# A Nanobody Against Flagellin, Replacement by Replacement

We start with a nanobody of 123 residues that rests all three CDR loops against a largely helical surface of a flagellin from Alphaproteobacteria.

Here is the starting binder: EVQLVESGGGLVQPGGSLRLSCAASGFNFGGHYMSWVRQAPGKGLEWVAVINPVSLVIDYVDSVKGRFTISRDNAKKSLYLQMNSLRAEDTAVYYCARTRRDYNTGTYVIDVRGQGTLVTVSS

And here is the target: MLSRAKPRDAYRQASFDARLLGSSRDELVLFCLEDFIDNLGQLELADRRFDHAARSRAITRCVTALTALELGIDRSAEMGATLAQFYGSAKNTLLNSIRQTDQGSVDSMKADFGDIANAFRQAMSG

Predicted structure:
């Protein structure tokens, strides 16, 4: 599915994030995707250490990254509505995990977001 | 308690159609991959179809492509399998399965399965 309808096509050309960061739109989206994945890792680490403050910070940063990704979507594009659902569903999963992490959901999110990030990396190197 | 309850199985003639349903409870349904798997008489489990939380990633075993459609309704915590153009070889117990995607390998792993619903395709 992702190989035919690329996630990049769902992003608006005139993203406010690109102006603020001074980077290309693809670089800003990739940064947010990688930041989300990194903070999922921090969530896992915090769980293993029983570090409630670090866990709470990781969840907040994940939700912040998802919110930034959502704001850049062109919802009129074919993939835009689907990605908006995807990011919203990930946000709801994290918020439902405030008391207890479902590791299977975290693993699946890391895999899925990793694929999306790879699609942006490939487009940027071509 | 995690529960997956399948329904909609029955006896149908070749070329007919059935719609299977699965009611999920006890976990965050909208955050998980879900699958249909089947077990034909005297055989092992066969993966049939998989769908991610937002229906962005959908895949099927080759033998059912074009005939079966997996779908989900996260608000109702339900998974569906529309089966068209049924054949005798589709006879099996069909199971709804909670699935995770392994980050390191990218493969699908089933961690919870329901009790199943029998589909018999016979003249």
């Amino acid at each position: 599915m992702l190989s035919r309808a690329k996630p990049r096509d769902a992003y608006r050309q005139a993203s406010f994030d690109a102006r603020l960061l001074g980077s290309s739109r693809d670089e800003l989206v990739l940064f947010c995707l990688e930041d989300f994945i990194d903070n999922l890792g921090q969530l896992e680490l915090a769980d293993r250490r029983f570090d409630h403050a670090a866990r709470s910070r990781a969840i907040t940063r994940c939700v912040t990254a998802l919110t930034a990704l959502e704001l850049g979507i062109d919802r009129s594009a074919e993939m835009g509505a689907t990605l908006a659902q995807f990011y919203g569903s990930a946000k709801n999963t994290l918020l439902n995990s405030i008391r207890q992490t479902d590791q299977g959901s975290v693993d699946s999110m890391k895999a899925d977001f990793g694929d999306i990030a790879n699609a942006f990396r490939q487009a940027m190197s071509g | 308690e995690v529960q997956l309850v399948e329904s909609g199985g029955g006896l149908v003639q070749p070329g007919g159609s059935l719609r299977l349903s699965c009611a999920a409870s006890g976990f965050n349904f909208g955050g998980h991959y879900m699958s249909w798997v089947r077990q034909a008489p005297g055989k092992g489990l066969e993966w049939v179809a998989v769908i991610n939380p937002v229906s962005l990633v959908i895949d099927y075993v080759d033998s059912v492509k074009g005939r079966f459609t997996i779908s989900r309704d996260n608000a109702k915590k339900s998974l569906y399998l529309q089966m068209n153009s049924l054949r005798a070889e589709d006879t099996a117990v069909y199971y709804c399965a909670r699935t995770r995607r392994d980050y390191n390998t990218g493969t699908y792993v089933i961690d919870v399965r329901g009790q199943g619903t029998l589909v018999t395709v016979s003249s």

Every complex we discuss is a model, so each binding outcome is a prediction rather than a measurement. Numbering runs sequentially along each chain, without an antibody scheme.

CDR1 hydrogen-bonds to target S89, T93, D102, S105 and D112. CDR2 lays nonpolar side chains against target T82, Q85 and F86. CDR3 brings arginines to target D107, D112 and D115. We compare each design with the best so far, which we call the reference.

## 1. V57->T and T99->A

Binder V57, in CDR2, only grazes target M1, and binder T99, in CDR3, has no lasting contact. Once V57->T and T99->A are introduced, the nanobody is predicted to become a weaker binder. Its placement is uncertain, and we cannot separate the two effects. The reference stays.

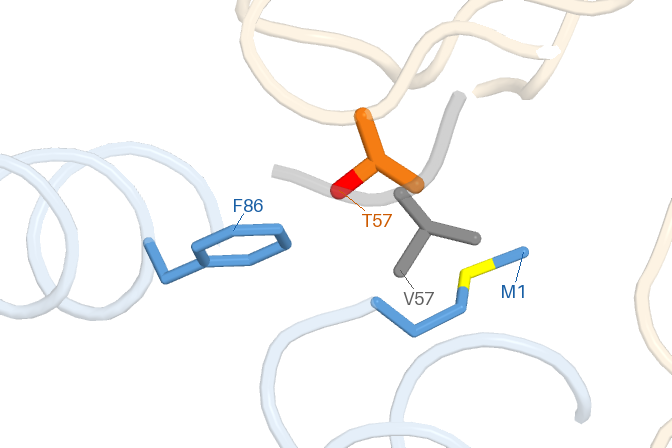
Binder V57->T near target M1 and F86, with the old side chain gray, the new one orange and target residues blue. These views use one predicted model apiece and draw its polar contacts as dashes; the text counts only contacts that most of the models share.

## 2. V57->T

Now take V57->T alone, at that glancing contact with target M1. This variant is predicted to bind less strongly, and it has no reliable pose. Trading a methyl for a hydroxyl is thus enough to hurt this reference, though the contacts don't tell us why.

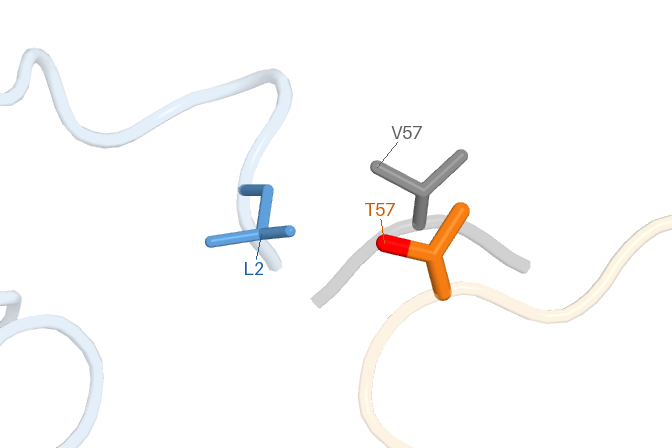
Binder V57->T with target L2.

## 3. Y33->I

Binder Y33, in CDR1, lies against target S108 and D112 and hydrogen-bonds to the latter. We look at Y33->I, and the predicted call is that it greatly reduces binding. No dependable placement emerges. Isoleucine has neither ring nor hydroxyl, so it plausibly gives up both the packing and the hydrogen bond.

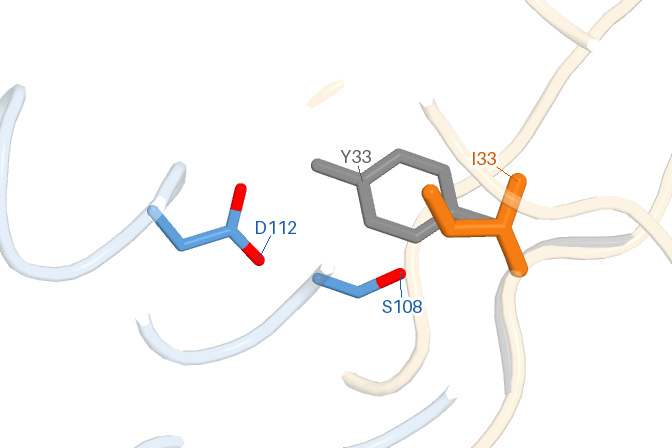
Binder Y33->I, laid onto the reference pose, with target S108 and D112.

## 4. N52->H

Binder N52, in CDR2, just brushes target F86 and D112. Compared with the reference, N52->H produces far looser predicted binding. We have no trustworthy new contacts to inspect, but perhaps the ring needs more room than this spot offers.

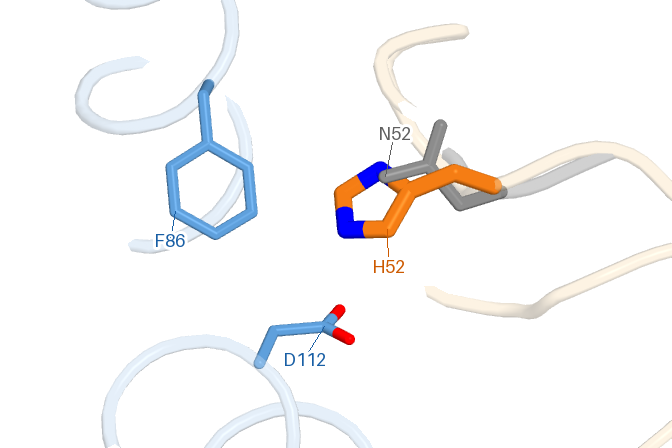
Binder N52->H, laid onto the reference pose, with target F86 and D112.

## 5. V54->L and L56->I

In CDR2, binder V54 rests on target Q85 and F86, and binder L56 on target T82. Together, V54->L and L56->I are expected to weaken binding. The pose is unresolved. Both replacements stay hydrophobic, which suggests that shape matters at one position or both.

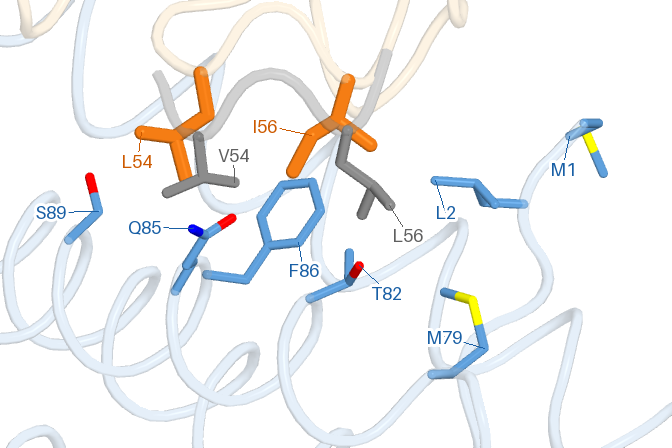
Binder V54->L and L56->I, with target residues including T82, Q85 and F86.

## 6. R101->D

Binder R101, in CDR3, forms salt bridges with target D112 and D115. It also lies along target S108 and A111, with a backbone hydrogen bond to that serine. With R101->D, the modeled binder grips the target far worse and finds no convincing pose. The likely reason is a negative charge now facing the target's aspartates.

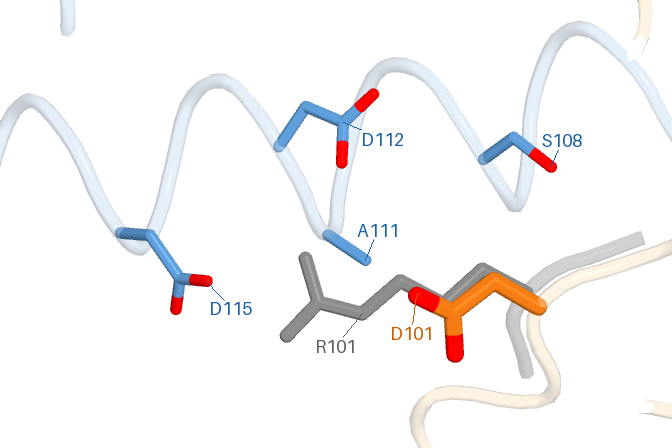
Binder R101->D, laid onto the reference pose, with target S108, A111, D112 and D115.

## 7. L56->K

Back to binder L56, which leans on target T82. Once L56->K is introduced, the nanobody is predicted to become a much weaker binder. We cannot place it reliably, but a long, charged side chain may suit this small packing contact poorly.

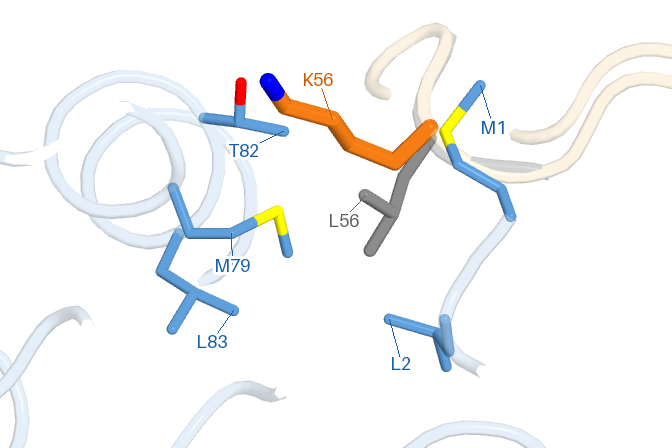
Binder L56->K, laid onto the reference pose, with target residues including M79, T82 and L83.

## 8. D102->N

The binder's own D102, in CDR3, sits near the like charge of target D107, and D102->N makes it neutral. This variant is expected to bind much less strongly, and its placement is unclear. The contacts don't explain that, since removing a repulsion ought to help. Possibly the aspartate supports the shape of its arginine-bearing loop.

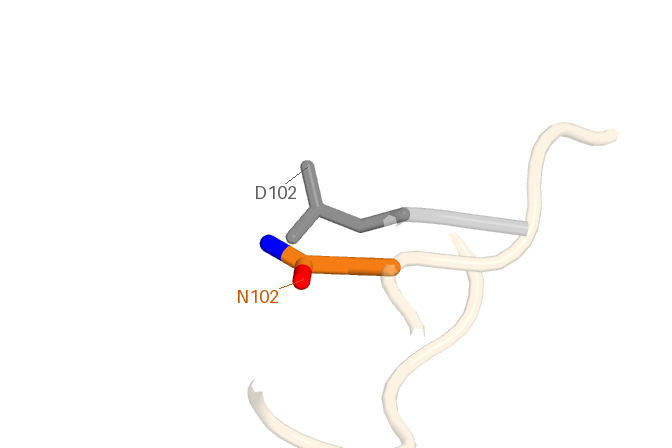
Binder D102->N, with no target residue close enough to draw.

## 9. Y33->R and V54->Y

Binder Y33 meets target S108 and D112, while binder V54 meets target Q85 and F86. We look at Y33->R with V54->Y, and the prediction is sharply reduced binding, without a settled pose. Arginine could in principle pair with the aspartate, but it may fit poorly, or the new tyrosine may crowd its neighbors.

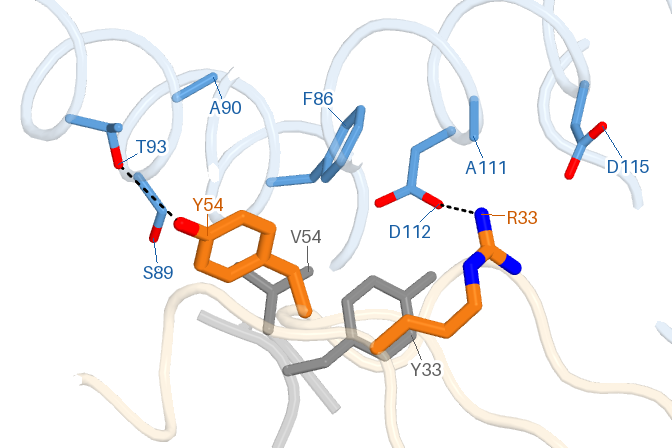
Binder Y33->R and V54->Y, with target residues including F86, S89, D112 and D115.

## 10. R101->S

We return to binder R101 and its salt bridges to target D112 and D115. Against the reference, R101->S produces much looser computed binding, and no reliable pose. Serine is neutral, so repulsion cannot be the whole story at this position. Both replacements point to a need for arginine's charge and reach.

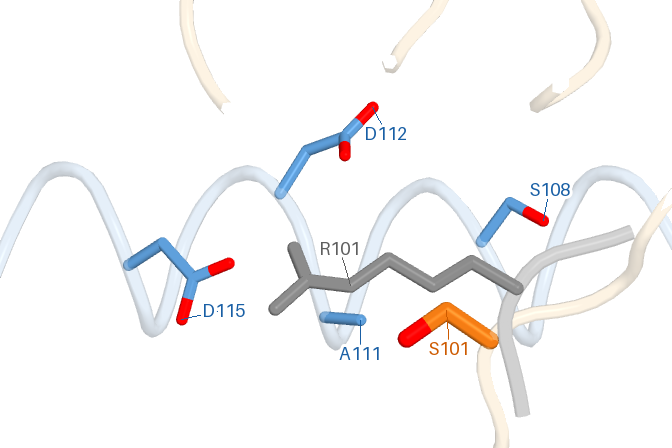
Binder R101->S with target S108, A111, D112 and D115.

## 11. N28->Q and R100->L

Binder N28, in CDR1, hydrogen-bonds to target T93. Binder R100, in CDR3, touches target G104 and forms a salt bridge with target D107. The pair N28->Q and R100->L is expected to weaken binding greatly. The new contacts are uncertain. Leucine cannot keep the salt bridge, a plausible cost, but the longer glutamine may contribute too.

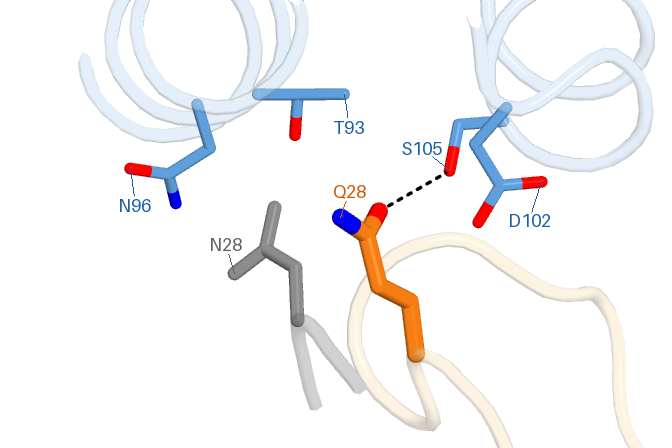
Binder N28->Q with target T93, N96, D102 and S105.

## 12. Y33->W

Next, binder Y33, with its packing against target S108 and hydrogen bond to target D112, becomes another aromatic. With Y33->W, the binder is predicted to grip far worse, and it has no clear pose. Taken with isoleucine, this suggests that the site favors tyrosine's particular shape and hydroxyl.

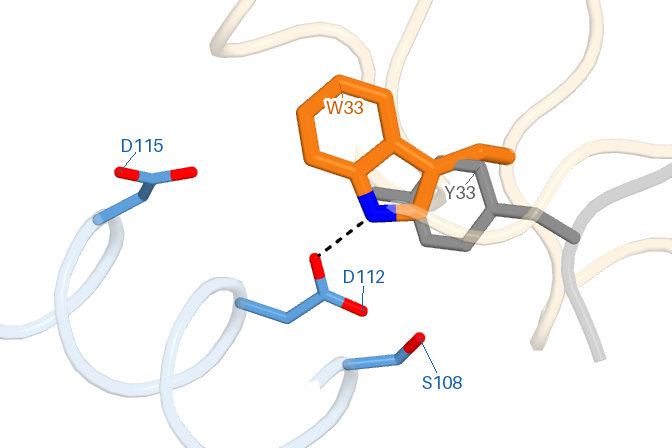
Binder Y33->W with target S108, D112 and D115.

## 13. N52->K and Y103->L

Binder N52 lightly touches target F86 and D112, and binder Y103, in CDR3, covers target K110 and A111. Once N52->K and Y103->L are introduced, predicted binding becomes far weaker. The placement is unreliable. Lysine may be too large, as we suspect of histidine, or leucine may be a poor substitute for a flat ring. Our reference is still the starting design.

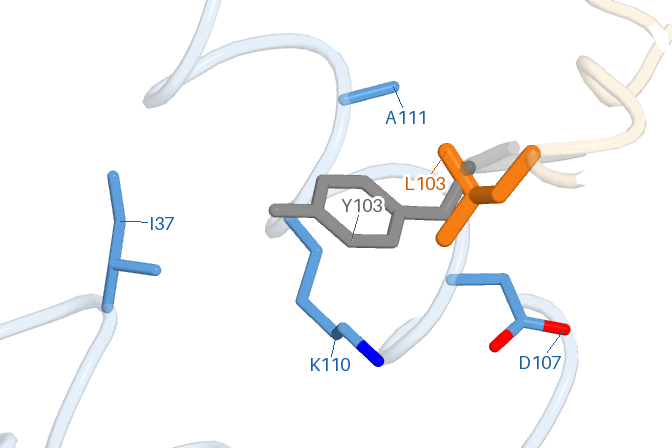
Binder Y103->L with target I37, D107, K110 and A111.

## 14. P53->Y and L56->T

Binder P53, in CDR2, scarcely reaches target S89, and binder L56 rests on target T82. The variant with P53->Y and L56->T is predicted to bind more strongly, and it becomes the reference.

The pose shifts. Binder Y53 now packs against target F86, S89 and D112 and hydrogen-bonds to that aspartate, while binder T56 keeps the contact with target T82. Tyrosine seems suited to this mixed patch, offering a ring to the phenylalanine and a hydroxyl to the carboxylate. Still, the replacements arrive together, so neither gets sole credit.

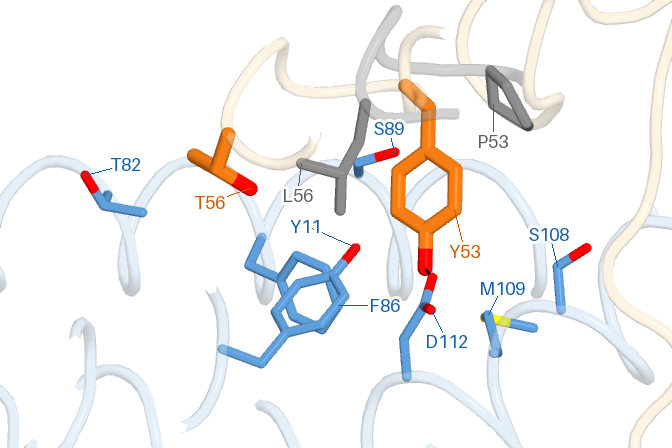
Binder P53->Y and L56->T, with target residues including T82, F86, S89 and D112.

## 15. V57->T

In this reference, binder V57 has no persistent target contact. We look at V57->T again, and the predicted call is enhanced binding, so we carry it forward with Y53 and T56.

The pose shifts again, yet threonine makes no lasting contact either, which leaves the gain unexplained. Notice that the same replacement loses in design 2. Its effect apparently depends on the surrounding loop, which now differs at positions 53 and 56.

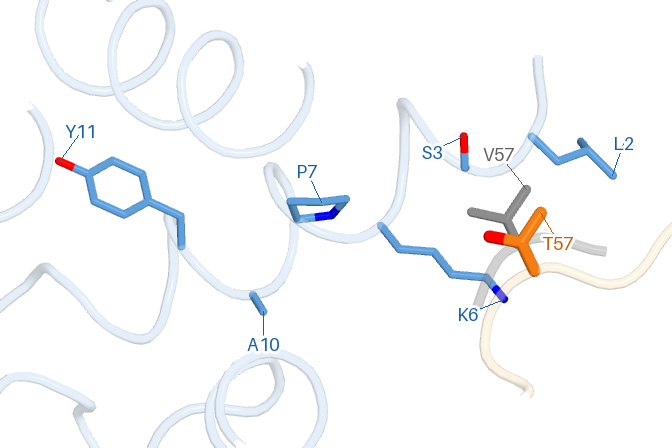
Binder V57->T, with target residues including K6, P7, A10 and Y11.

## 16. H32->R

Binder H32, in CDR1, hydrogen-bonds to target D102 and S105 and rests against that aspartate. Compared with the reference, H32->R produces far tighter predicted binding, and we keep it.

Binder R32 forms a salt bridge with target D102, a loop residue, and lies against target G104. The hydrogen bond from this position to target S105 is gone. Histidine is mostly neutral, so giving the aspartate a fully charged partner likely more than repays that loss.

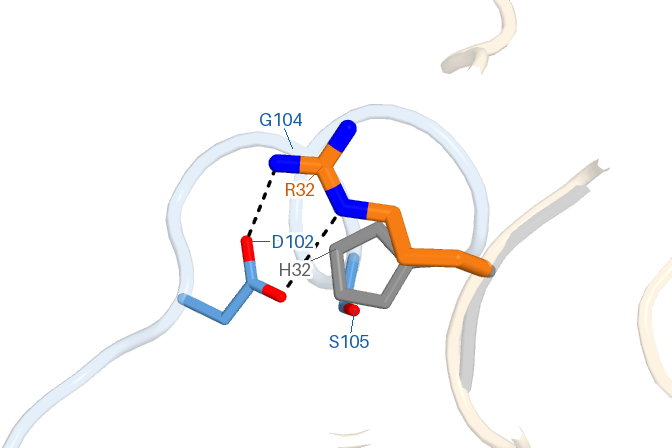
Binder H32->R with target D102, G104 and S105.

## 17. Y53->I

Binder Y53 sits against target F86, S89 and D112, hydrogen-bonding to the aspartate. Y53->I is expected to weaken binding, so tyrosine stays. Isoleucine still touches target F86 and S89 but loses D112 altogether. We can infer that reaching the aspartate is part of tyrosine's value.

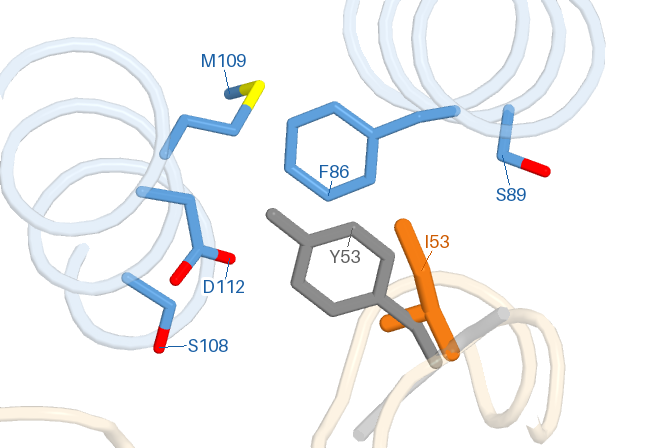
Binder Y53->I, with target residues including F86, S89 and D112.

## What this target wants

The best overall is design 16, carrying H32->R, P53->Y, L56->T and V57->T. Its interface is modeled with confidence, and it is predicted to bind far better than the start.

Here is its sequence: EVQLVESGGGLVQPGGSLRLSCAASGFNFGGRYMSWVRQAPGKGLEWVAVINYVSTTIDYVDSVKGRFTISRDNAKKSLYLQMNSLRAEDTAVYYCARTRRDYNTGTYVIDVRGQGTLVTVSS

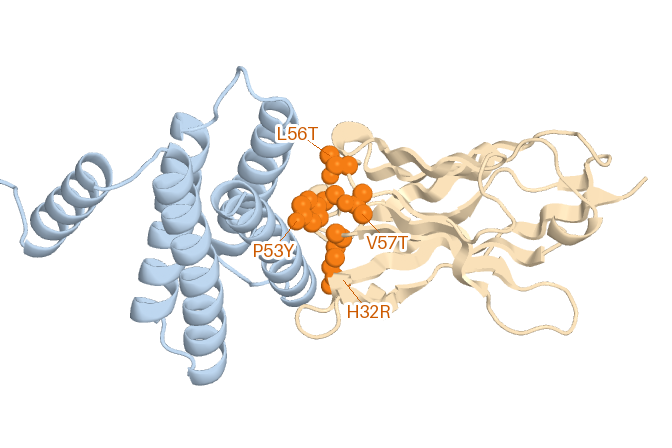
The whole final complex, with the target pale blue, the binder pale orange and side chains that differ from the start as orange spheres.

The predictions favor arginines facing this target's aspartates: binder R32 at target D102, and binder R101 at target D112 and D115. Binder R100 at target D107 fits that pattern, though we see it replaced only in a pair. They also favor tyrosines at binder positions 33 and 53, each packing against the target and hydrogen-bonding to its D112.

Around that core, the favored design sets binder V54 against target Q85 and F86, binder T56 against target T82, and binder Y103 against target K110 and A111. Those choices rest largely on paired replacements. Binder T57 is favored only with Y53 and T56 already present.

On the binder, the predictions argue against isoleucine or tryptophan at 33, larger residues at 52, lysine at 56 and losing the arginine at 101. They also favor keeping the binder's D102, however awkward its charge looks beside target D107.